Designing an antibody against a Nocardioides winged helix-turn-helix domain-containing protein

The target, a winged helix-turn-helix domain-containing protein from Nocardioides: MALTNGTRKRTPQTEFKPYIVALLQEVGGEQHVDDLFAELEARMEPILLPGDYETMPPQNEVRWRYNARWARKALVDDGLLMPPRRPGFWELTSEGRAIIVD

The starting antibody Fv, numbered sequentially along each chain: VH: DVKLQESGGGLVQPGGSLKLSCAASGFKIWLDLFSWVRQTPEKRLEWVAYIDLDEGSTYYPDTVKGRFTISRDNAKNTLYLQMNSLKEDTAMYYCARNTMSKHGTIYLDVWGAGTTVTVSS VL: DIQMTQSPSSLSASLGGKVTITCKASQDNFYELAWYQHKPGKGPRLLIHYGSTLEPGIPSRFSGSGSGRDYSFSISNLEPEDIATYYCLQTNNSMTFGGGTKLEIK

Structure prediction before any mutation:
Amino acid sequence: MALTNGTRKRTPQTEFKPYIVALLQEVGGEQHVDDLFAELEARMEPILLPGDYETMPPQNEVRWRYNARWARKALVDDGLLMPPRRPGFWELTSEGRAIIVD
Amino acid sequence: DVKLQESGGGLVQPGGSLKLSCAASGFKIWLDLFSWVRQTPEKRLEWVAYIDLDEGSTYYPDTVKGRFTISRDNAKNTLYLQMNSLKEDTAMYYCARNTMSKHGTIYLDVWGAGTTVTVSS
Amino acid sequence: DIQMTQSPSSLSASLGGKVTITCKASQDNFYELAWYQHKPGKGPRLLIHYGSTLEPGIPSRFSGSGSGRDYSFSISNLEPEDIATYYCLQTNNSMTFGGGTKLEIK
């Protein structure tokens, strides 16, 4: 499959990962999801695409937030974020705090 | 190795209630997202519930909203579907894991074998 | 609301043959389409996602293609195990399944 992405509708979830880590590092290693999403959107605005702002009926969630939750899952699998343990909080591991994000 | 198994189906009268279970094995559910999908007697597949990764933002189509409740028990590695005020809800009920491709497309990658719910007088 | 028109609703083909099933969306779908195989007594099995990406472990005789509103699914070298009902799923806007195609081998 050699399709070009000339009509890419949404920012790939993998591009969310470094922004999430960097944001959490800057705010002391943990953040509540409501504040995190507000800050993440501001930082990622230059690379978000129109499809990232569509809502997902029936979920009614904005697509980029859904992608960010998947990126969090990938970061937990990578050992950079903690598995959920406080309602609504996303937390870095020791490895996540130490990694250098470009 | 990754499996989902539904249980709890049966015969119920109109207006009645039933709670379905979906046991997961081979992975921890608290890092994944899930849907309940039903197959009607007409062989149509309909999405009926979705539970998000975190504290359980939940979503439902209008046909079941207010009557169905999806939930999870991470300690038991099990999902639930509470169905109340049953009416035209006869179907085979499946639980399924939502996943997302690198392009941000959503699809259901793991399904259970289903459990039958029959609503009749 | 995206409507999915899957056709044909049923078909009959010979062993070793090839079949093609189509799904047409009411608006552009941007490859957000998956194909499932469903056999009685089992849950649906994911075959293809993102229009044409074959899942690990699925034989290469299964294929998907298409763009825009029009998507196709094909099975070549039909085998007895391919007797099933096949569904497409669009996920560009909510989740809508096609009406299904019952495949019989004569």

Every structure and binding outcome here is a computational prediction, not a measurement.

Problem: Is a step combining heavy-chain N98->S and K102->F with light-chain E32->Y predicted to enhance affinity, reduce it or be neutral?

Solution: Affinity-reducing, as predicted, so the starting design remains the running best. The variant has no reliable pose. Tyrosine cannot keep the salt bridge from light-chain E32 to target R10, which may matter more than the two faint heavy-chain contacts.

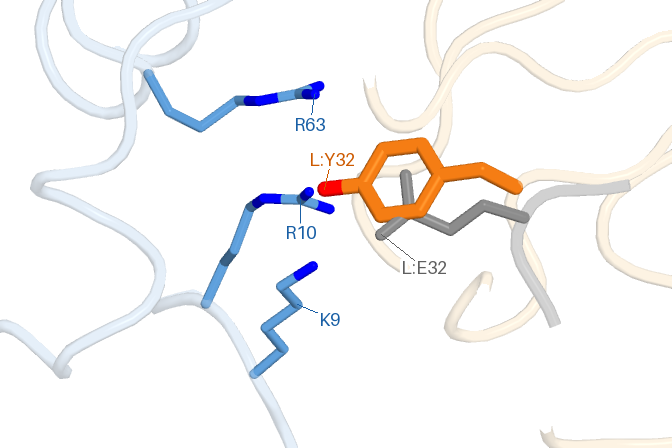
Light-chain E32->Y overlaid on the earlier pose near target K9, R10 and R63, with the old side chain gray, the new orange and target residues blue. Each close-up shows one of several predicted models, with close polar atoms joined by dashes; the discussion ignores those that don't recur across predictions.

Problem: What do heavy-chain Y59->M, N98->I and I106->E do to predicted affinity?

Solution: They lower it, and again the pose is uncertain. Y59 originally lies against target P58 and Q59, and I106 against target M56 and Y66. Putting a charge on that second, greasy patch is plausibly costly.

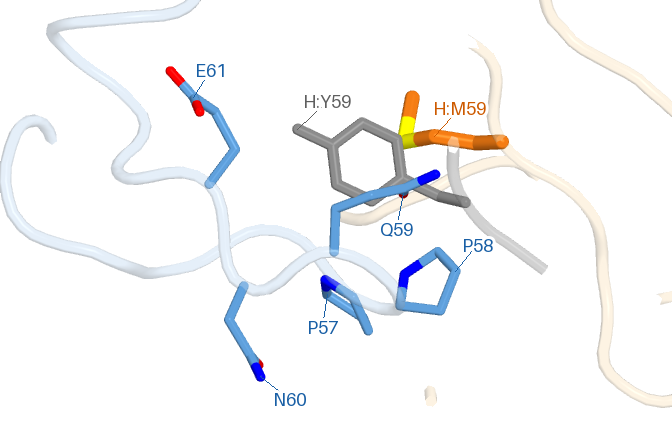
Heavy-chain Y59->M near target P58, Q59 and E61.

Problem: What is the net effect on binding of heavy-chain D52->E, D54->E and E55->T?

Solution: No net effect is predicted, so they are set aside. The pose shifts, and position 52 loses its salt bridge to target R69. The longer acid at 54 still pairs with target R69 and R72.

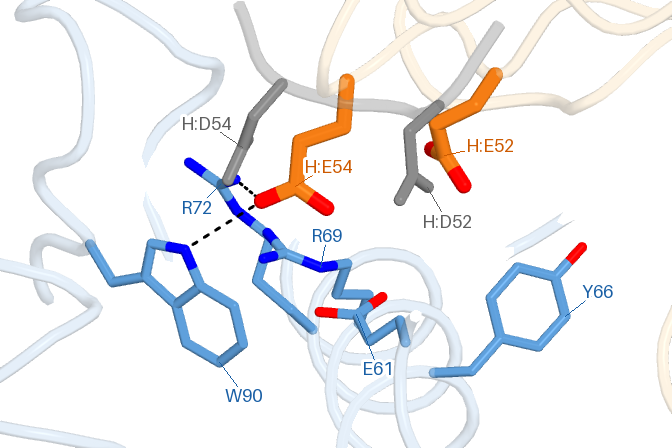
Heavy-chain D54->E and D52->E near target Y66, R69 and R72.

Problem: With heavy-chain D52->Y and light-chain S52->P, does the binder hold on any differently?

Solution: Not really; the modelled hold is about the same, and neither is kept. Tyrosine replaces an acid near target E61 with a hydrogen bond to it, while heavy-chain E55 takes over the bridge to target R69. Light-chain position 52 makes no lasting contact either way.

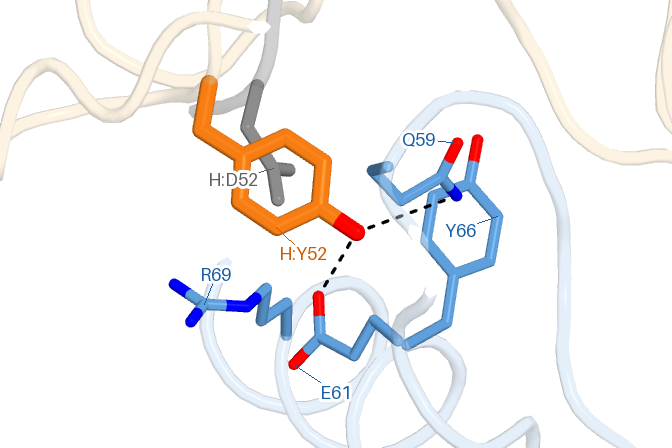
Heavy-chain D52->Y near target E61, Y66 and R69.

Problem: How would you categorise heavy-chain K102->R with light-chain S52->F and N92->H?

Solution: Affinity-neutral in the prediction, so the running best stands. Histidine rests against target R8, giving up asparagine's hydrogen bonds to target K9 and R63. The other two positions hardly engage the target.

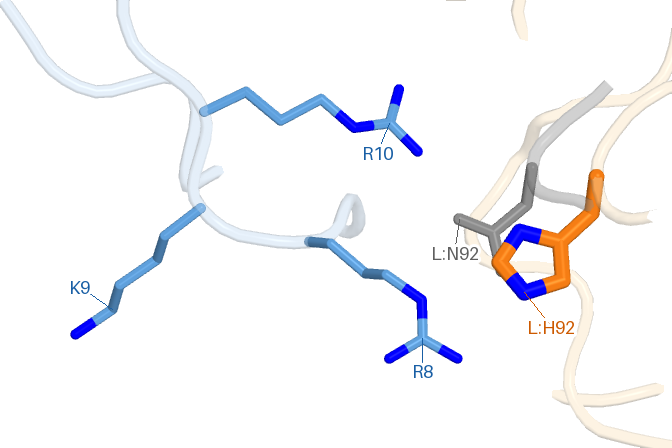
Light-chain N92->H near target R8, K9 and R10.

Problem: What do heavy-chain D54->E and I106->L do to affinity?

Solution: They raise predicted affinity, giving a new running best. In a shifted pose, glutamate keeps both arginine bridges and also lies along target R69. Leucine adds target W70 to its contacts with M56 and Y66, and heavy-chain L53 reaches W70 too. Fuller cover of this aromatic surface may explain the gain, though neither change is tested alone.

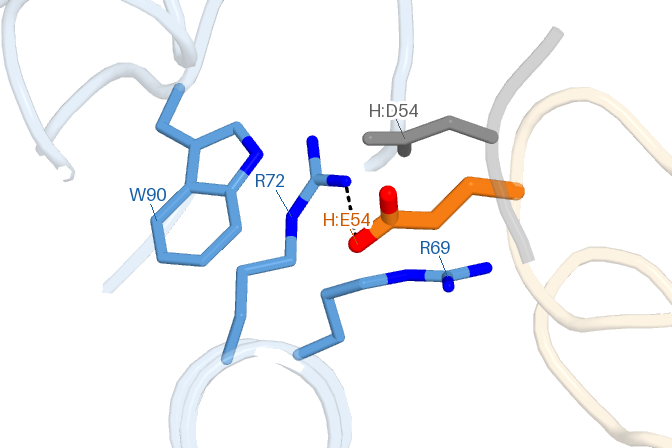
Heavy-chain D54->E near target R69, R72 and W90.

Problem: What is the net effect of heavy-chain L53->E and M100->F with light-chain S94->L?

Solution: A predicted net loss in binding, with no dependable pose. Heavy-chain L53 and M100 both cover target W70 in the running best. A charge or a rigid ring may fit poorly there, but their effects cannot be separated.

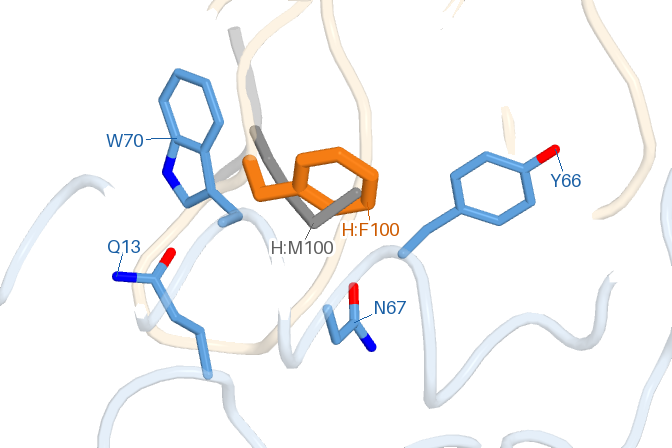
Heavy-chain M100->F near target Y66, N67 and W70.

Problem: If we swap in heavy-chain W30->L, Y59->V and L106->S, does the hold change?

Solution: Yes, it is predicted to weaken. All three side chains shrink, and small, polar serine only grazes target M56 and Y66, leaving W70. As the pose moves, heavy-chain L53 also leaves W70, and heavy-chain E54 loses its bridge to target R69.

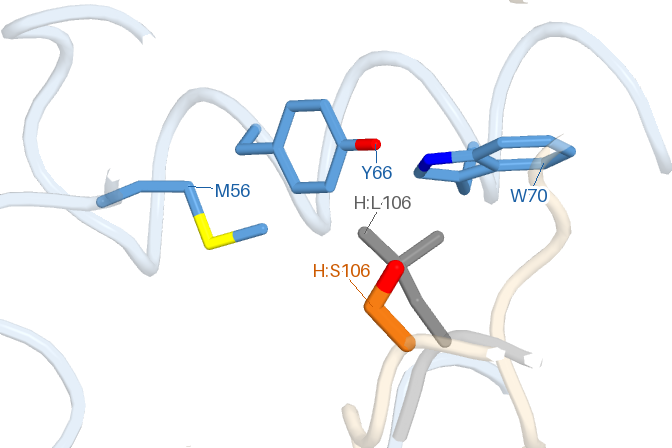
Heavy-chain L106->S near target M56, Y66 and W70.

Problem: Are heavy-chain L31->A, D52->I and T99->S together affinity-enhancing, reducing or neutral?

Solution: Affinity-reducing by prediction, and no pose can be trusted. Alanine is probably too short to replace leucine against target K73, V76 and P84. Isoleucine's side chain also cannot make aspartate's hydrogen bond to target Y66.

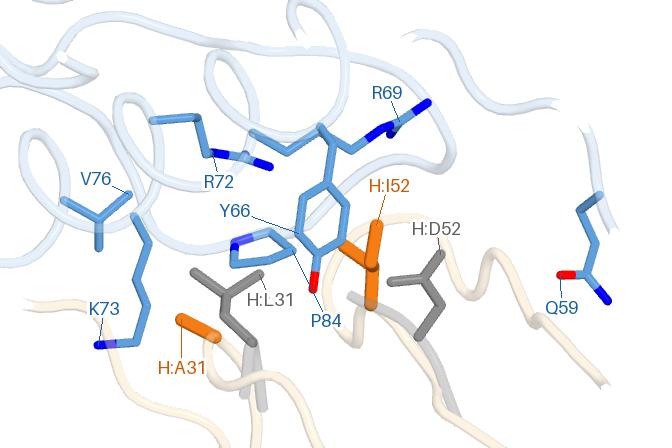
Heavy-chain L31->A and D52->I near target Y66, K73, V76 and P84.

Problem: What happens to affinity with heavy-chain D52->Y, E54->Y and L106->F?

Solution: Predicted affinity falls. Y54 finds a hydrogen bond to target W90 but surrenders the salt bridges to target R69 and R72. F106 keeps only target Y66 of leucine's three partners. Since D52->Y appears in an earlier neutral step, these losses are the likelier causes.

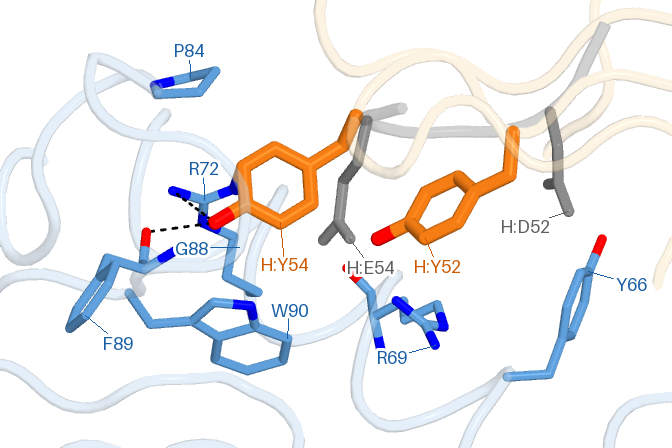
Heavy-chain E54->Y and D52->Y near target R69, R72 and W90.

Problem: What is the net effect of heavy-chain L53->F and T99->R?

Solution: A net loss in computed binding. Phenylalanine keeps leucine's contacts with target R69 and W70. Arginine now rests on W70 but brings positive charge close to target K73, and that repulsion is the more obvious suspect.

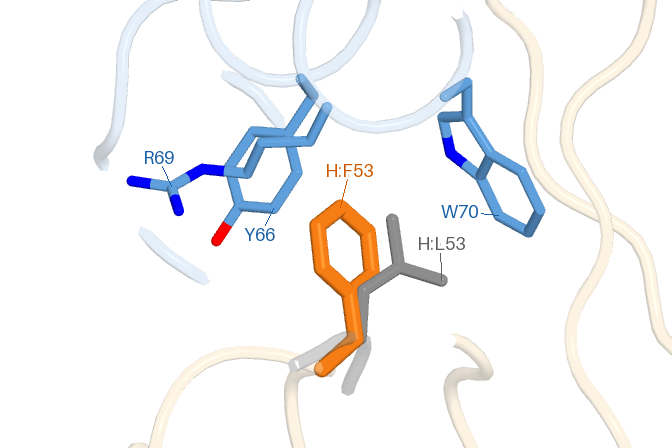
Heavy-chain L53->F near target Y66, R69 and W70.

Problem: With heavy-chain L53->I and Y59->I plus light-chain N92->D, does the binder hold on differently?

Solution: Yes, it loses hold in the model. Aspartate gains salt bridges to target K9 and R10, but the pose shifts. I53 abandons target R69 and W70 for K73 and P84, while I59 and heavy-chain Y50 both lose target P58. The new charge pairs apparently cannot compensate.

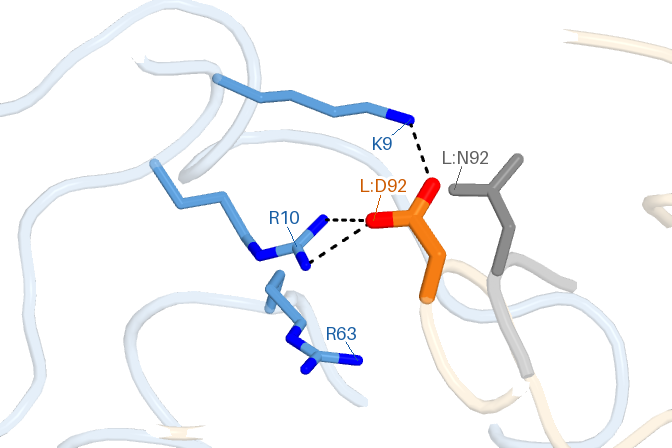
Light-chain N92->D near target K9, R10 and R63.

Problem: Which category fits heavy-chain L53->N with light-chain N92->S and N93->E?

Solution: Affinity-reducing, according to the prediction. S92 gains a hydrogen bond to target R8, and position 93 still only brushes target P57. Polar N53 keeps target R69 but loses W70, again suggesting that this tryptophan needs a hydrophobic neighbour.

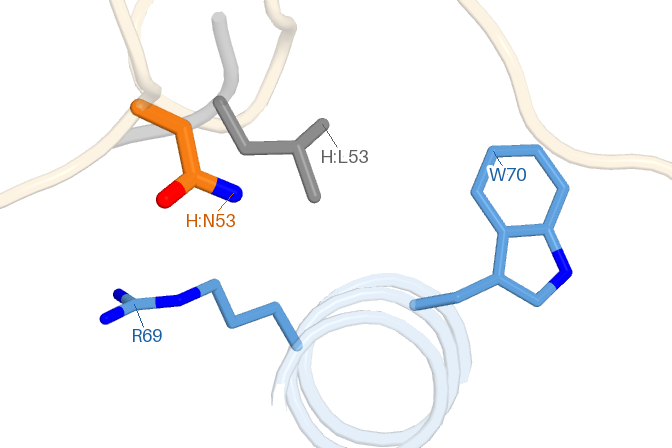
Heavy-chain L53->N near target R69 and W70.

Problem: What do heavy-chain L31->W, L53->F and K102->E do to affinity?

Solution: They raise it in the prediction and join the running best. Tryptophan keeps target K73, V76 and P84, adding R72 and a backbone hydrogen bond to K73. F53 now spans target R69, W70 and K73, and E102 bonds backbone to backbone with target Q13. Broad rings suit the long hydrocarbon stems of lysine and arginine, although L53->F fares worse alongside T99->R and cannot be credited alone.

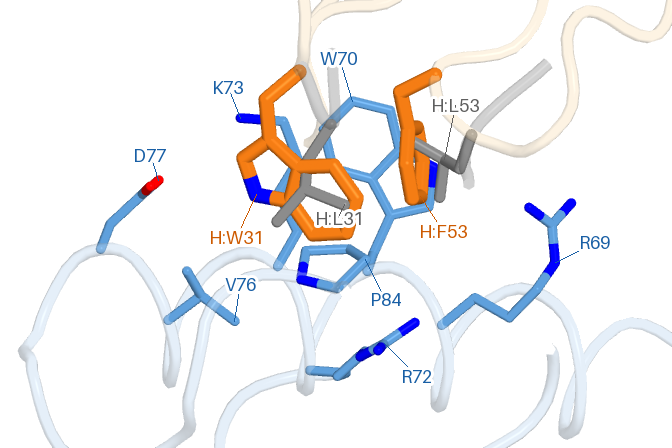
Heavy-chain L31->W and L53->F near target R69, W70, R72, K73 and V76.

Problem: What is the net effect of heavy-chain E55->T and T105->D with light-chain N92->Y?

Solution: A predicted net gain in binding, and all three carry forward. Tyrosine retains the backbone hydrogen bond to target R63, lies against that arginine and hydrogen-bonds to target E54. Heavy-chain E102 also reaches target T14. T55 and D105 make little or no contact, so tyrosine is the likeliest contributor, though unproven.

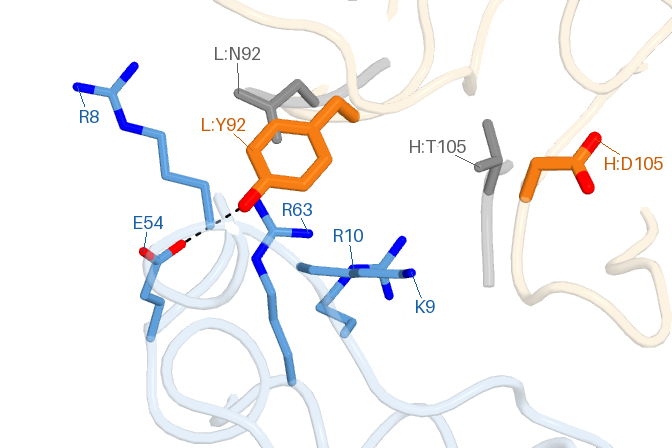
Light-chain N92->Y and heavy-chain T105->D near target R10, E54 and R63.

Problem: If we swap in heavy-chain L33->D, D52->E and M100->L, does the hold change?

Solution: Yes, it is predicted to weaken greatly. D33 hydrogen-bonds to target Y66 but puts a charge against W70, where leucine sat. E52 loses the bridge to target R69 and approaches the like-charged target E61. L100 still covers Y66 and W70, so the poorly placed acids seem more responsible.

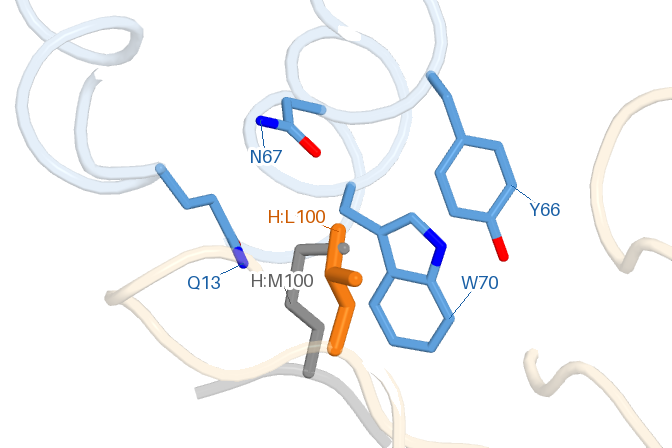
Heavy-chain M100->L near target Q13, Y66 and W70.

Problem: How would you categorise heavy-chain S101->T with G104->Y?

Solution: Affinity-reducing, as modelled. T101 gains a backbone hydrogen bond to target Q13, and tyrosine settles against target R10, T11 and P12. However, heavy-chain M100, E102 and L106 lose contacts with target Q13, T14 and Y66, respectively. Replacing flexible glycine may distort this CDR-H3 loop.

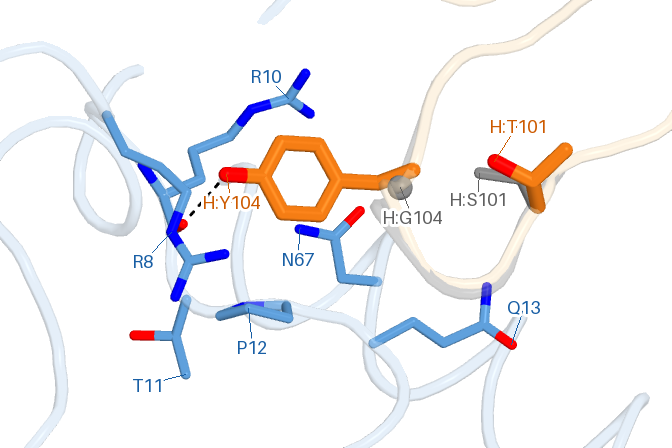
Heavy-chain G104->Y and S101->T near target R10, T11, P12 and Q13.

The overall best carries heavy-chain L31->W, L53->F, D54->E, E55->T, K102->E, T105->D and I106->L, plus light-chain N92->Y. It is predicted to bind far better than the start, with a confidently modelled interface.

Its sequence: VH: DVKLQESGGGLVQPGGSLKLSCAASGFKIWWDLFSWVRQTPEKRLEWVAYIDFETGSTYYPDTVKGRFTISRDNAKNTLYLQMNSLKEDTAMYYCARNTMSEHGDLYLDVWGAGTTVTVSS VL: DIQMTQSPSSLSASLGGKVTITCKASQDNFYELAWYQHKPGKGPRLLIHYGSTLEPGIPSRFSGSGSGRDYSFSISNLEPEDIATYYCLQTYNSMTFGGGTKLEIK

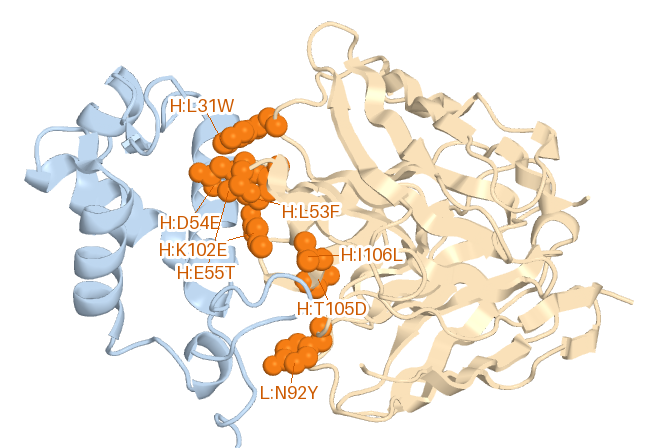
The final complex, with the target pale blue, the binder pale orange and side chains differing from the start as orange spheres.

The predictions favor hydrophobic cover for target Y66 and W70, supplied by heavy-chain L33, F53, M100 and L106. They favor aromatic rings around it: heavy-chain W30 and W31 over target V76, P83 and P84, heavy-chain Y50 and Y59 at target P58 and Q59, and light-chain Y92 against target R63.

Acids are favored where they meet the target's positive charges. Heavy-chain D32 pairs with target K73, heavy-chain D52 with R69, heavy-chain E54 with R69 and R72, and light-chain E32 with R10. The backbone of heavy-chain E102 secures target Q13 and T14.

Most changes come in groups, so the cautions are inferences. The predictions argue against polar or charged side chains at heavy-chain 33, 53 and 106, positive charge near target K73, smaller residues at heavy-chain 30, 31 and 59, and bulk at heavy-chain 104. New contacts seem to help most when the cover over target Y66 and W70 stays intact.